Biochemist: The target is barstar, the barnase inhibitor, from Pseudonocardiaceae, and the binder is a nanobody.

Target sequence: MPADDQVDAVVDEVKARGAFPHVLDGSQVRDKVGALEAISAALSFPDYFGGNLDALYDCLRDLSWLQAGEHVLIWVGAEGLRAADPKAFSAIEGTLRDACEAANVARPLSVVFTD

Starting nanobody: EVQLLESGGGEVQPGGSLRLSCAASGFTFSSYTMSWYRQAPGKQREWVSTILRGGSTSYAESVKGRFTISRDNAKNTLYLQMSSLRAEDTAVYYCAASLPQIFGPRGYSESWMDYWGQGTLVTVKP

Here is the predicted structure of the unmutated complex.
Amino acid sequence: MPADDQVDAVVDEVKARGAFPHVLDGSQVRDKVGALEAISAALSFPDYFGGNLDALYDCLRDLSWLQAGEHVLIWVGAEGLRAADPKAFSAIEGTLRDACEAANVARPLSVVFTD
Amino acid sequence: EVQLLESGGGEVQPGGSLRLSCAASGFTFSSYTMSWYRQAPGKQREWVSTILRGGSTSYAESVKGRFTISRDNAKNTLYLQMSSLRAEDTAVYYCAASLPQIFGPRGYSESWMDYWGQGTLVTVKP
């Protein structure tokens, strides 16, 4: 199965439910710093982003620079980070999950991991 | 042919416990996110709990602390241990599978699910 077809299907589903897709190309993400930079780029974090897990959590709960509505972070190739740096992956996943669960009424965030 | 077959439902008194099982076949169980949903009479189906292929779990607020989701990849079986049951837990419980690993307050939409079981009825007597 071509990976690009899977990503396209996920993006189409996100758009069909009226949400805003944000694709993170995980193909070159191998450590925590790279993951934080990739997430920041995918969600257009402001210049004050501090580049650490606490800053990530705060930005993920804010999202005020984005349009109102549901946002979906689509992390393509997330297994690459899990394999290269499982501790970083666990920490990033936990931060993403905590932020999604903290609820943002105006800009709810969901996360999809794809191959 | 993909099959998800729920079992373990029944009648129980308030405060009681039940363990639901979902036997899976026809797909690579260990690669899928597995979820429980429920539908009370006259209500829309609602998400209950999810377990990712890596074992991370999430729960609807209404069941946190009372329900425990688990999976046994060797037996291709998903479980829901329910305790401290209340009348409002009365519903048909469905297991579901999705290939995308998804989470978030609106990421548990039924539209992500690739496969559904037929459901098992849980009745908590008033």
């Amino acid at each position: 199965m071509p990976a690009d077809d899977q990503v396209d299907a996920v993006v189409d589903e996100v758009k069909a439910r009226g949400a805003f897709p944000h694709v993170l190309d995980g193909s070159q993400v191998r450590d925590k710093v790279g993951a934080l930079e990739a997430i920041s780029a995918a969600l257009s974090f402001p210049d004050y982003f501090g580049g650490n897990l606490d800053a990530l959590y705060d930005c993920l709960r804010d999202l005020s620079w984005l349009q109102a509505g549901e946002h979906v972070l689509i992390w393509v190739g997330a297994e690459g980070l899990r394999a290269a740096d499982p501790k970083a992956f666990s920490a990033i996943e936990g931060t993403l999950r905590d932020a999604c669960e903290a609820a943002n009424v105006a800009r709810p965030l969901s996360v999809v991991f794809t191959d | 042919e993909v099959q998800l077959l729920e079992s373990g439902g029944g009648e129980v008194q308030p405060g009681g416990s039940l363990r639901l099982s979902c036997a899976a076949s026809g797909f690579t169980f260990s690669s899928y996110t597995m979820s429980w949903y429920r539908q009370a009479p006259g209500k829309q189906r609602e998400w209950v709990s999810t377990i990712l292929r890596g074992g991370s779990t999430s729960y609807a607020e209404s069941v946190k602390g009372r329900f425990t989701i688990s999976r046994d990849n060797a037996k291709n079986t998903l479980y829901l241990q329910m305790s401290s049951l209340r009348a409002e837990d009365t519903a048909v419980y469905y297991c579901a599978a999705s290939l995308p690993q998804i989470f978030g307050p609106r990421g548990y939409s039924e539209s992500w699910m690739d496969y559904w079981g037929q459901g098992t009825l849980v009745t908590v007597k008033p």

Where is the site?

Structural biologist: It spans a target strand and neighboring helices. With each chain numbered sequentially, the nanobody's CDR3 residues Q101 and F103 pair backbones with target F113 and V111, while its W112 lies against the helix bearing target V10 and E13. All structures and binding outcomes here are computed, and none is measured.

Biochemist: How does L52F/Y108W do? In CDR2, L52 grazes target E93; in CDR3, Y108 has no lasting contact.

Structural biologist: It scores below the starting design, which remains the current lead. The mutant has no reliable pose, so contacts cannot explain why.

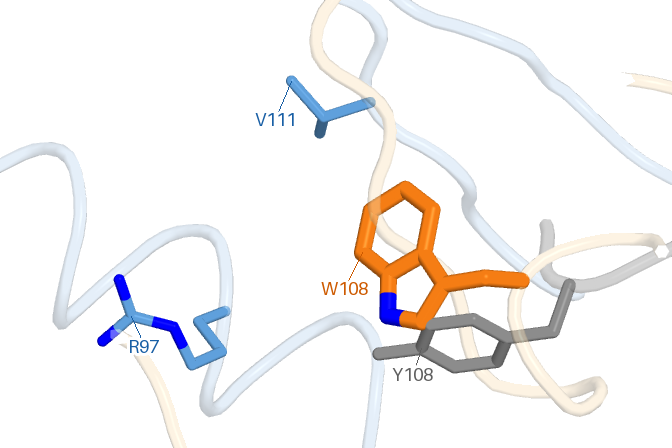
Y108W is shown with target R97 and V111, with the old side chain gray, the new one orange and target residues blue. The close-ups each come from a single predicted structure, whose polar contacts are dashed; the text counts only contacts that most of the models share.

Biochemist: What about Q101Y/G104N/R106E? Q101 rests on target F113, G104 skims the target, and R106 meets target R17, E70 and P108.

Structural biologist: It is predicted to bind worse, and its placement is uncertain. Target E70 might repel the new glutamate.

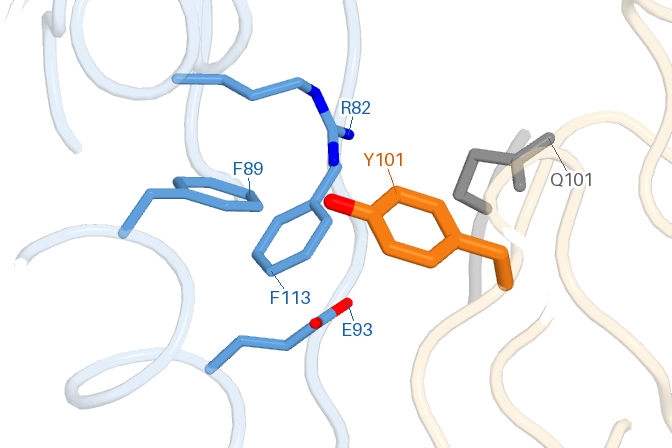
Q101Y is overlaid on the earlier pose with target R82, E93 and F113.

Biochemist: And Q101N/P105I/R106K, which also replaces a proline touching target C100?

Structural biologist: The modelled interaction gets weaker. No dependable pose emerges, despite the preserved charge at binder position 106.

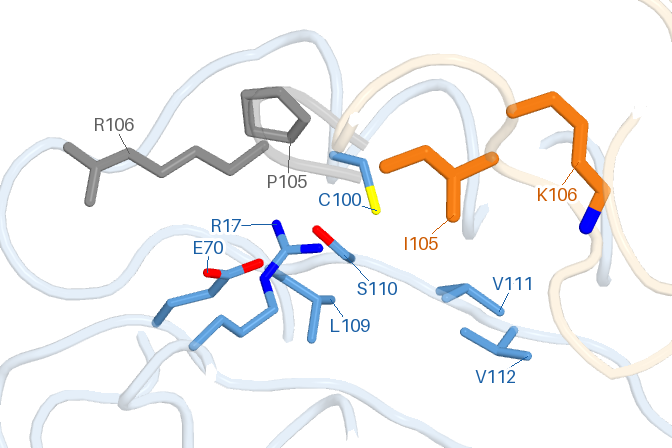
P105I/R106K is overlaid on the earlier pose with target R17, E70 and C100.

Biochemist: F103 nestles among target L96, R97, C100, V111 and F113. What does F103L/P105N/R106K do?

Structural biologist: It is expected to hurt. The pose is unresolved, though losing proline could loosen CDR3.

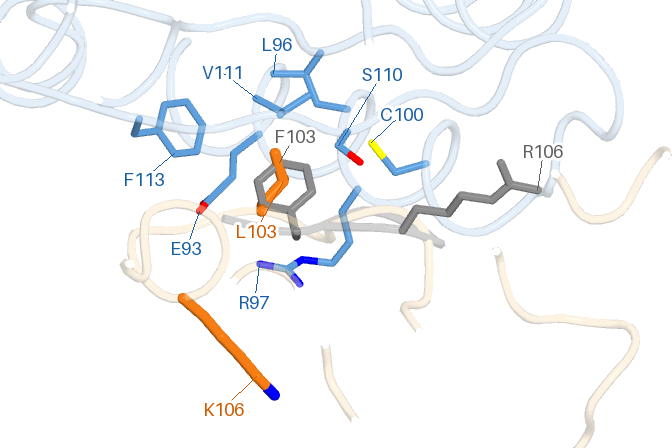
F103L/R106K is shown with target L96, R97 and F113.

Biochemist: And S56W/F103V, replacing that ring and a CDR2 serine that brushes target E93 and R97?

Structural biologist: That pair is computed to be unfavorable, with no trustworthy structure to suggest a cause.

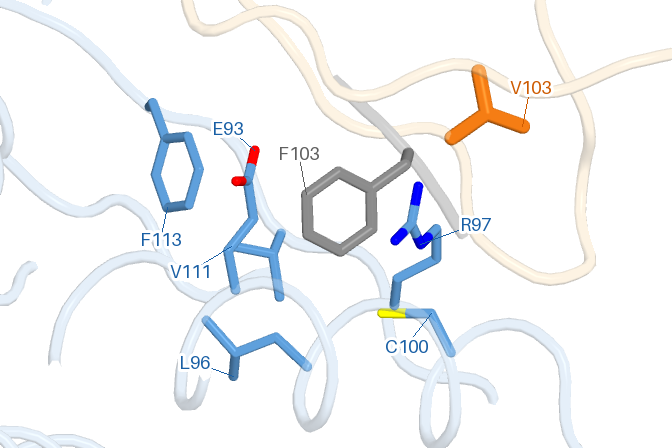
F103V is shown with target L96, C100 and V111.

Biochemist: Q101I/P105M/S109Y changes residues touching target F113, C100 and, faintly, R17. What happens?

Structural biologist: It scores below the current lead and cannot be placed reliably, leaving the reason open.

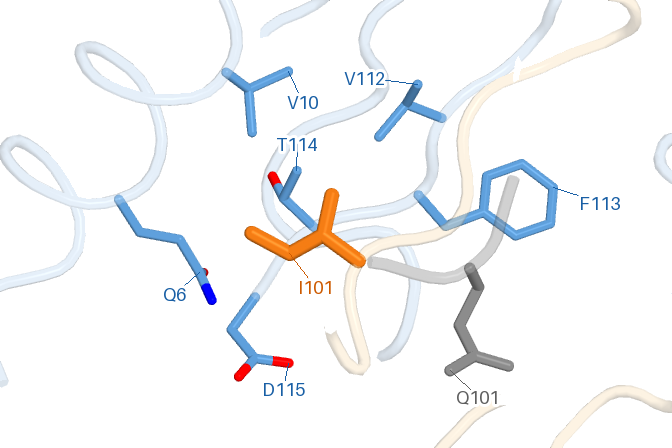
Q101I is overlaid on the earlier pose with target V10, V112 and F113.

Biochemist: How about S56W/I102Y/Y108P? Of the old residues, only I102 has a firm contact, with target V112.

Structural biologist: It is predicted to bind far better and becomes the current lead. W56 lies against target R97 and hydrogen-bonds to target E101. Y102 covers target S110 and V112, hydrogen-bonding to the serine, and R106 gains a salt bridge with target E70. The larger rings probably cover more surface, while P108, without a steady contact, may shape the loop. Their contributions cannot be separated.

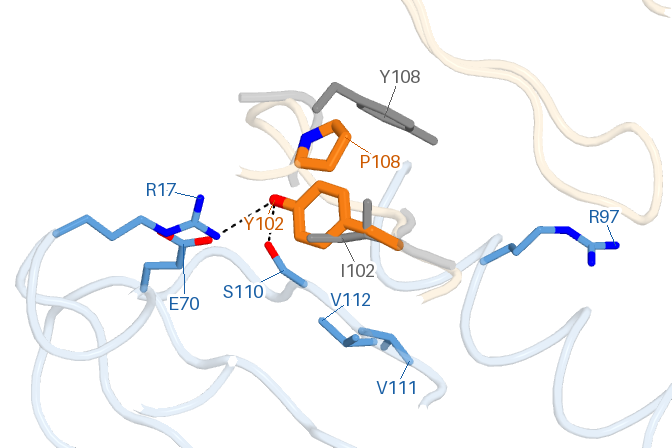
I102Y/Y108P is shown with target E70, S110 and V112.

Biochemist: What of Q101N/Y102I/P105I? Q101 and Y102 hold the target strand, and P105 now only skims the target.

Structural biologist: The modelled interaction gets much weaker, with no convincing pose. Losing tyrosine's ring and hydroxyl may contribute.

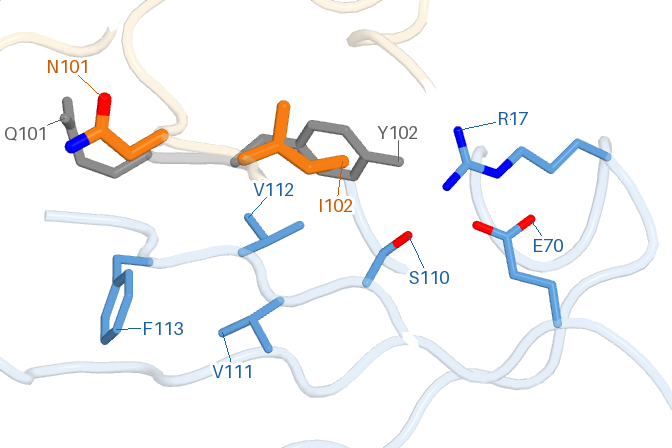
Q101N/Y102I is shown with target S110, V112 and F113.

Biochemist: And T57D/F103V? T57 in CDR2 has no regular partner, while F103 still sits between target helix and strand.

Structural biologist: This scores far above the current lead and replaces it. D57 forms a salt bridge with target R97, V103 keeps the backbone bond to target V111, and W56 reaches target L96 and F113. Binder L52 also meets that phenylalanine. Valine may make room for tryptophan, but S56W/F103V scores below the starting design, so any benefit seems to depend on the accompanying mutations.

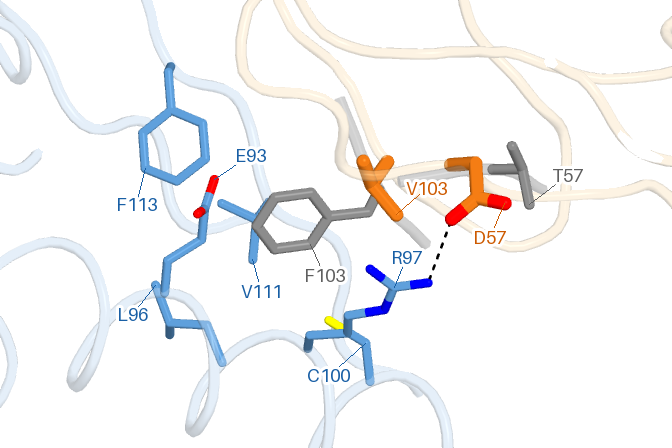
T57D/F103V is shown with target R97, V111 and F113.

Biochemist: What about T33S/R53I/S109P? T33 in CDR1 lacks a steady contact, R53 in CDR2 grazes target E79, and S109 hydrogen-bonds to target E13.

Structural biologist: Together they are expected to help, and all carry forward. P109 rests against target E13 and R17, while S33 and I53 have no stable partners. Proline may steady CDR3 against that helix.

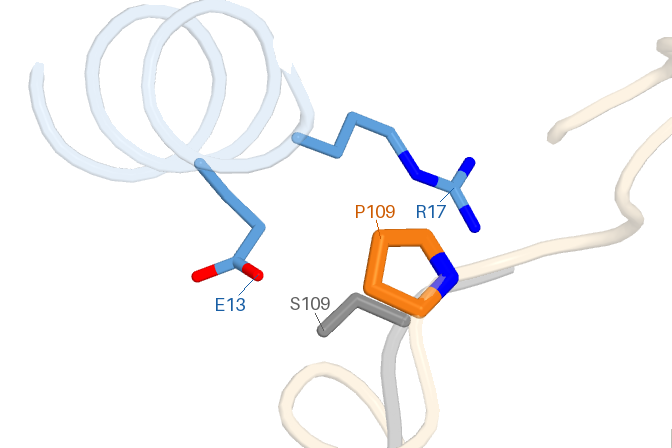
S109P is shown with target E13 and R17.

Biochemist: And G55H/S58N/P100V/P105L? P100 touches target V10; the others make little or no contact.

Structural biologist: The set is computed to be favorable and becomes the current lead. V100 contacts target Q6 and V10, and L105 meets target P108, although Y102 loses its hydrogen bond to target S110. H55 and N58 in CDR2 stay peripheral, so added nonpolar packing by CDR3 is a plausible reason.

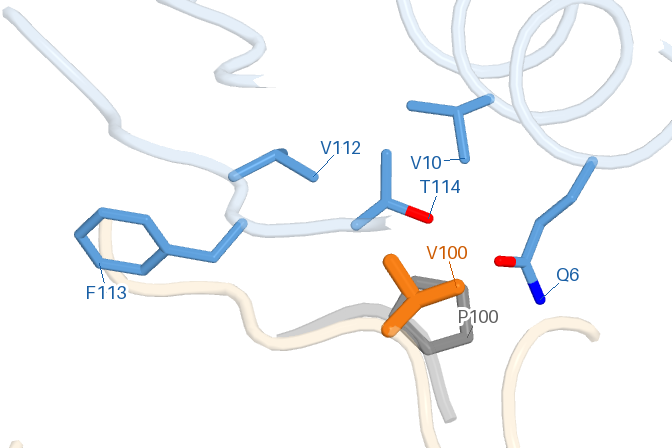
P100V is shown with target Q6 and V10.

Biochemist: V100I/S111Y enlarges that valine and a serine brushing target E13. How does it fare?

Structural biologist: It is predicted to bind worse. The nanobody sits differently, with I100 on target R97, V111 and F113, and Y111 hydrogen-bonded to target R82. The extra bulk may not fit the previous arrangement.

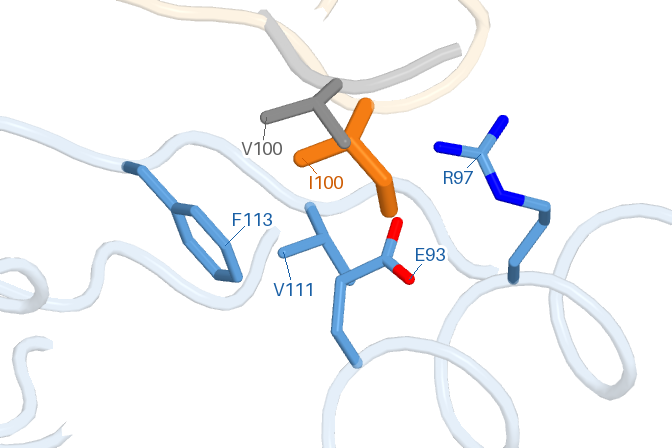
V100I is shown with target R97, V111 and F113, with the old binder overlaid on the mutant's pose.

Biochemist: What about S33T/W56R/Y102I? S33 has no steady contact, W56 spans target E93, L96, R97, C100, V111 and F113, and Y102 now hydrogen-bonds to target E70.

Structural biologist: It scores far below the current lead, without a credible pose. Both rings are gone, and arginine probably suits the partly nonpolar patch beside target R97 poorly.

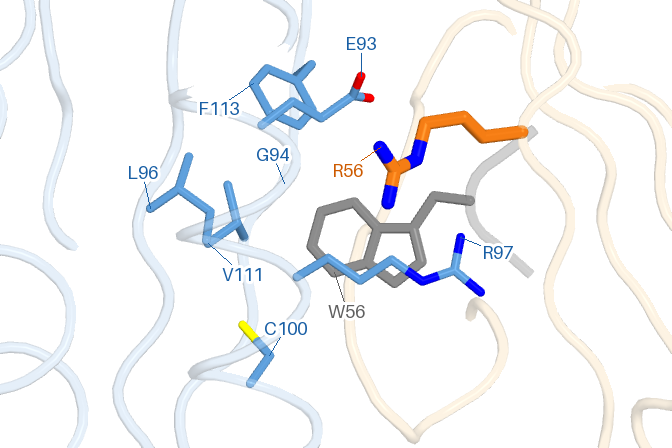
W56R is shown with target L96, R97 and F113.

Biochemist: And G54S/W56S/D57T? That replaces the tryptophan, the aspartate paired with target R97, and a glycine skimming target R82 and E93.

Structural biologist: The modelled interaction gets weaker. S54 and S56 hydrogen-bond to target E93 and R97 respectively, but apparently cannot make up for the lost ring and salt bridge.

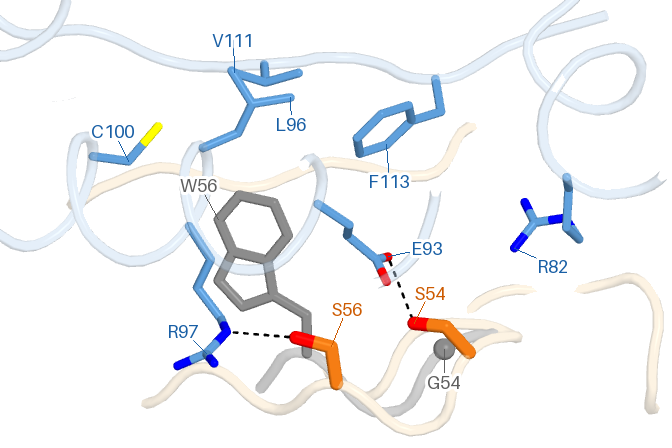
G54S/W56S is shown with target R82, E93 and R97.

Biochemist: How about L52F/I53R/W56Y/V103Y? Around W56, L52 touches target F113, I53 now touches target R82, and V103 pairs with target V111.

Structural biologist: It is expected to hurt greatly. F52 loses contact, R53 sits near the like charge of target R82, and Y56 contacts target R97 and E101. Y103 takes much of tryptophan's former patch, and D57 loses its salt bridge. Crowding and repulsion could both contribute.

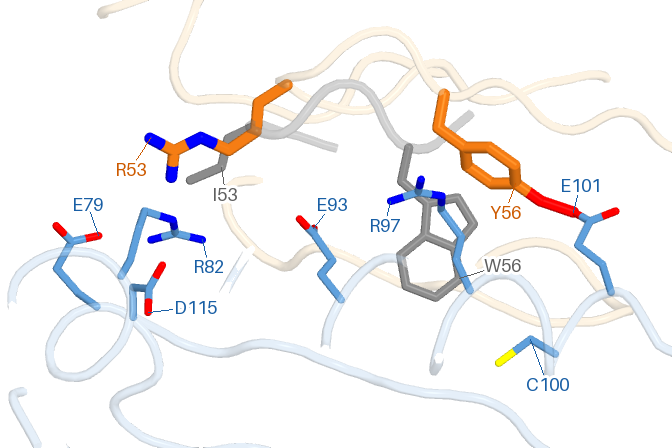
I53R/W56Y is shown with target R82, R97 and E101.

Biochemist: And Y102F/P109V? Y102 bonds to target E70, and P109 rests on target E13 and R17.

Structural biologist: This mutant is predicted to bind far worse. F102 still covers target S110 and V112 but lacks the hydrogen bond, and V109 retains only target E13. The hydroxyl, the rigid proline or both probably matter.

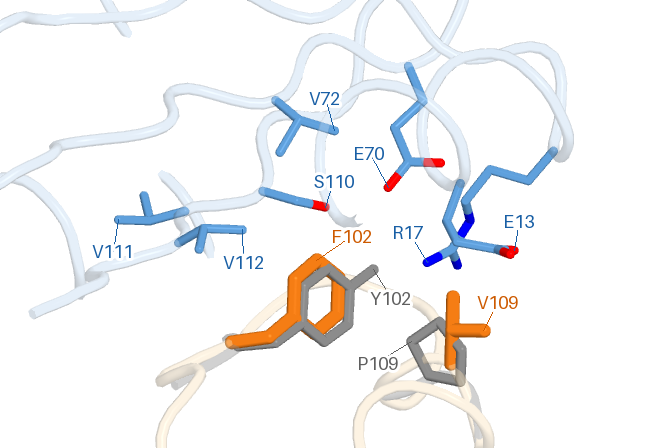
Y102F/P109V is shown with target E13, R17 and E70.

Biochemist: What does W56Y/Q101E do, given that both old residues touch target F113?

Structural biologist: It is computed to be strongly unfavorable. The pose shifts, and Y56 reaches only target E93 and R97. E101 keeps its backbone pairing and forms a salt bridge with target R82, but lies near target E93. Reduced packing and repulsion may outweigh the new bridge.

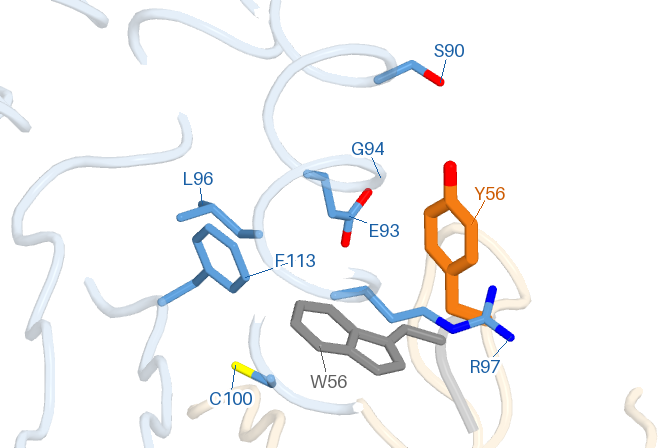
W56Y is shown with target E93, R97 and F113.

Biochemist: Which design is best overall, and what does this target want?

Structural biologist: The best combines S56W/I102Y/Y108P, T57D/F103V, T33S/R53I/S109P and G55H/S58N/P100V/P105L. It is predicted to bind far better than the start, with a confidently modelled interface.

Final nanobody: EVQLLESGGGEVQPGGSLRLSCAASGFTFSSYSMSWYRQAPGKQREWVSTILIGHWDNYAESVKGRFTISRDNAKNTLYLQMSSLRAEDTAVYYCAASLVQYVGLRGPPESWMDYWGQGTLVTVKP

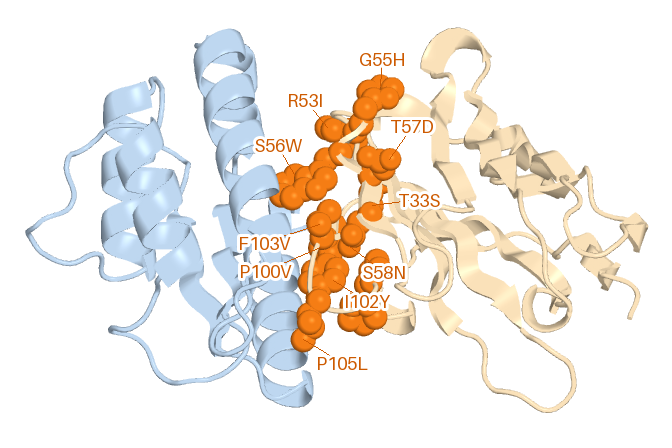
The final complex shows the target in pale blue, the binder in pale orange and mutated side chains as orange spheres.

Structural biologist: The predictions favor a CDR3 that pairs its backbone with the target strand through Q101 and a compact V103. In CDR2, they favor tryptophan at 56 across the patch around target L96 and F113, with an acid at 57 facing target R97. Tyrosine at binder position 102 supplies both packing and a hydrogen bond to target E70, which also pairs with the binder's positive R106. Binder V100, L105, P109 and W112 add nonpolar contacts around this core.

They argue against replacing binder W56 or Y102, enlarging 100 and 111 together, or placing like charges near target R82 and E93. Every mutant combines mutations, so these preferences for individual positions remain inferences.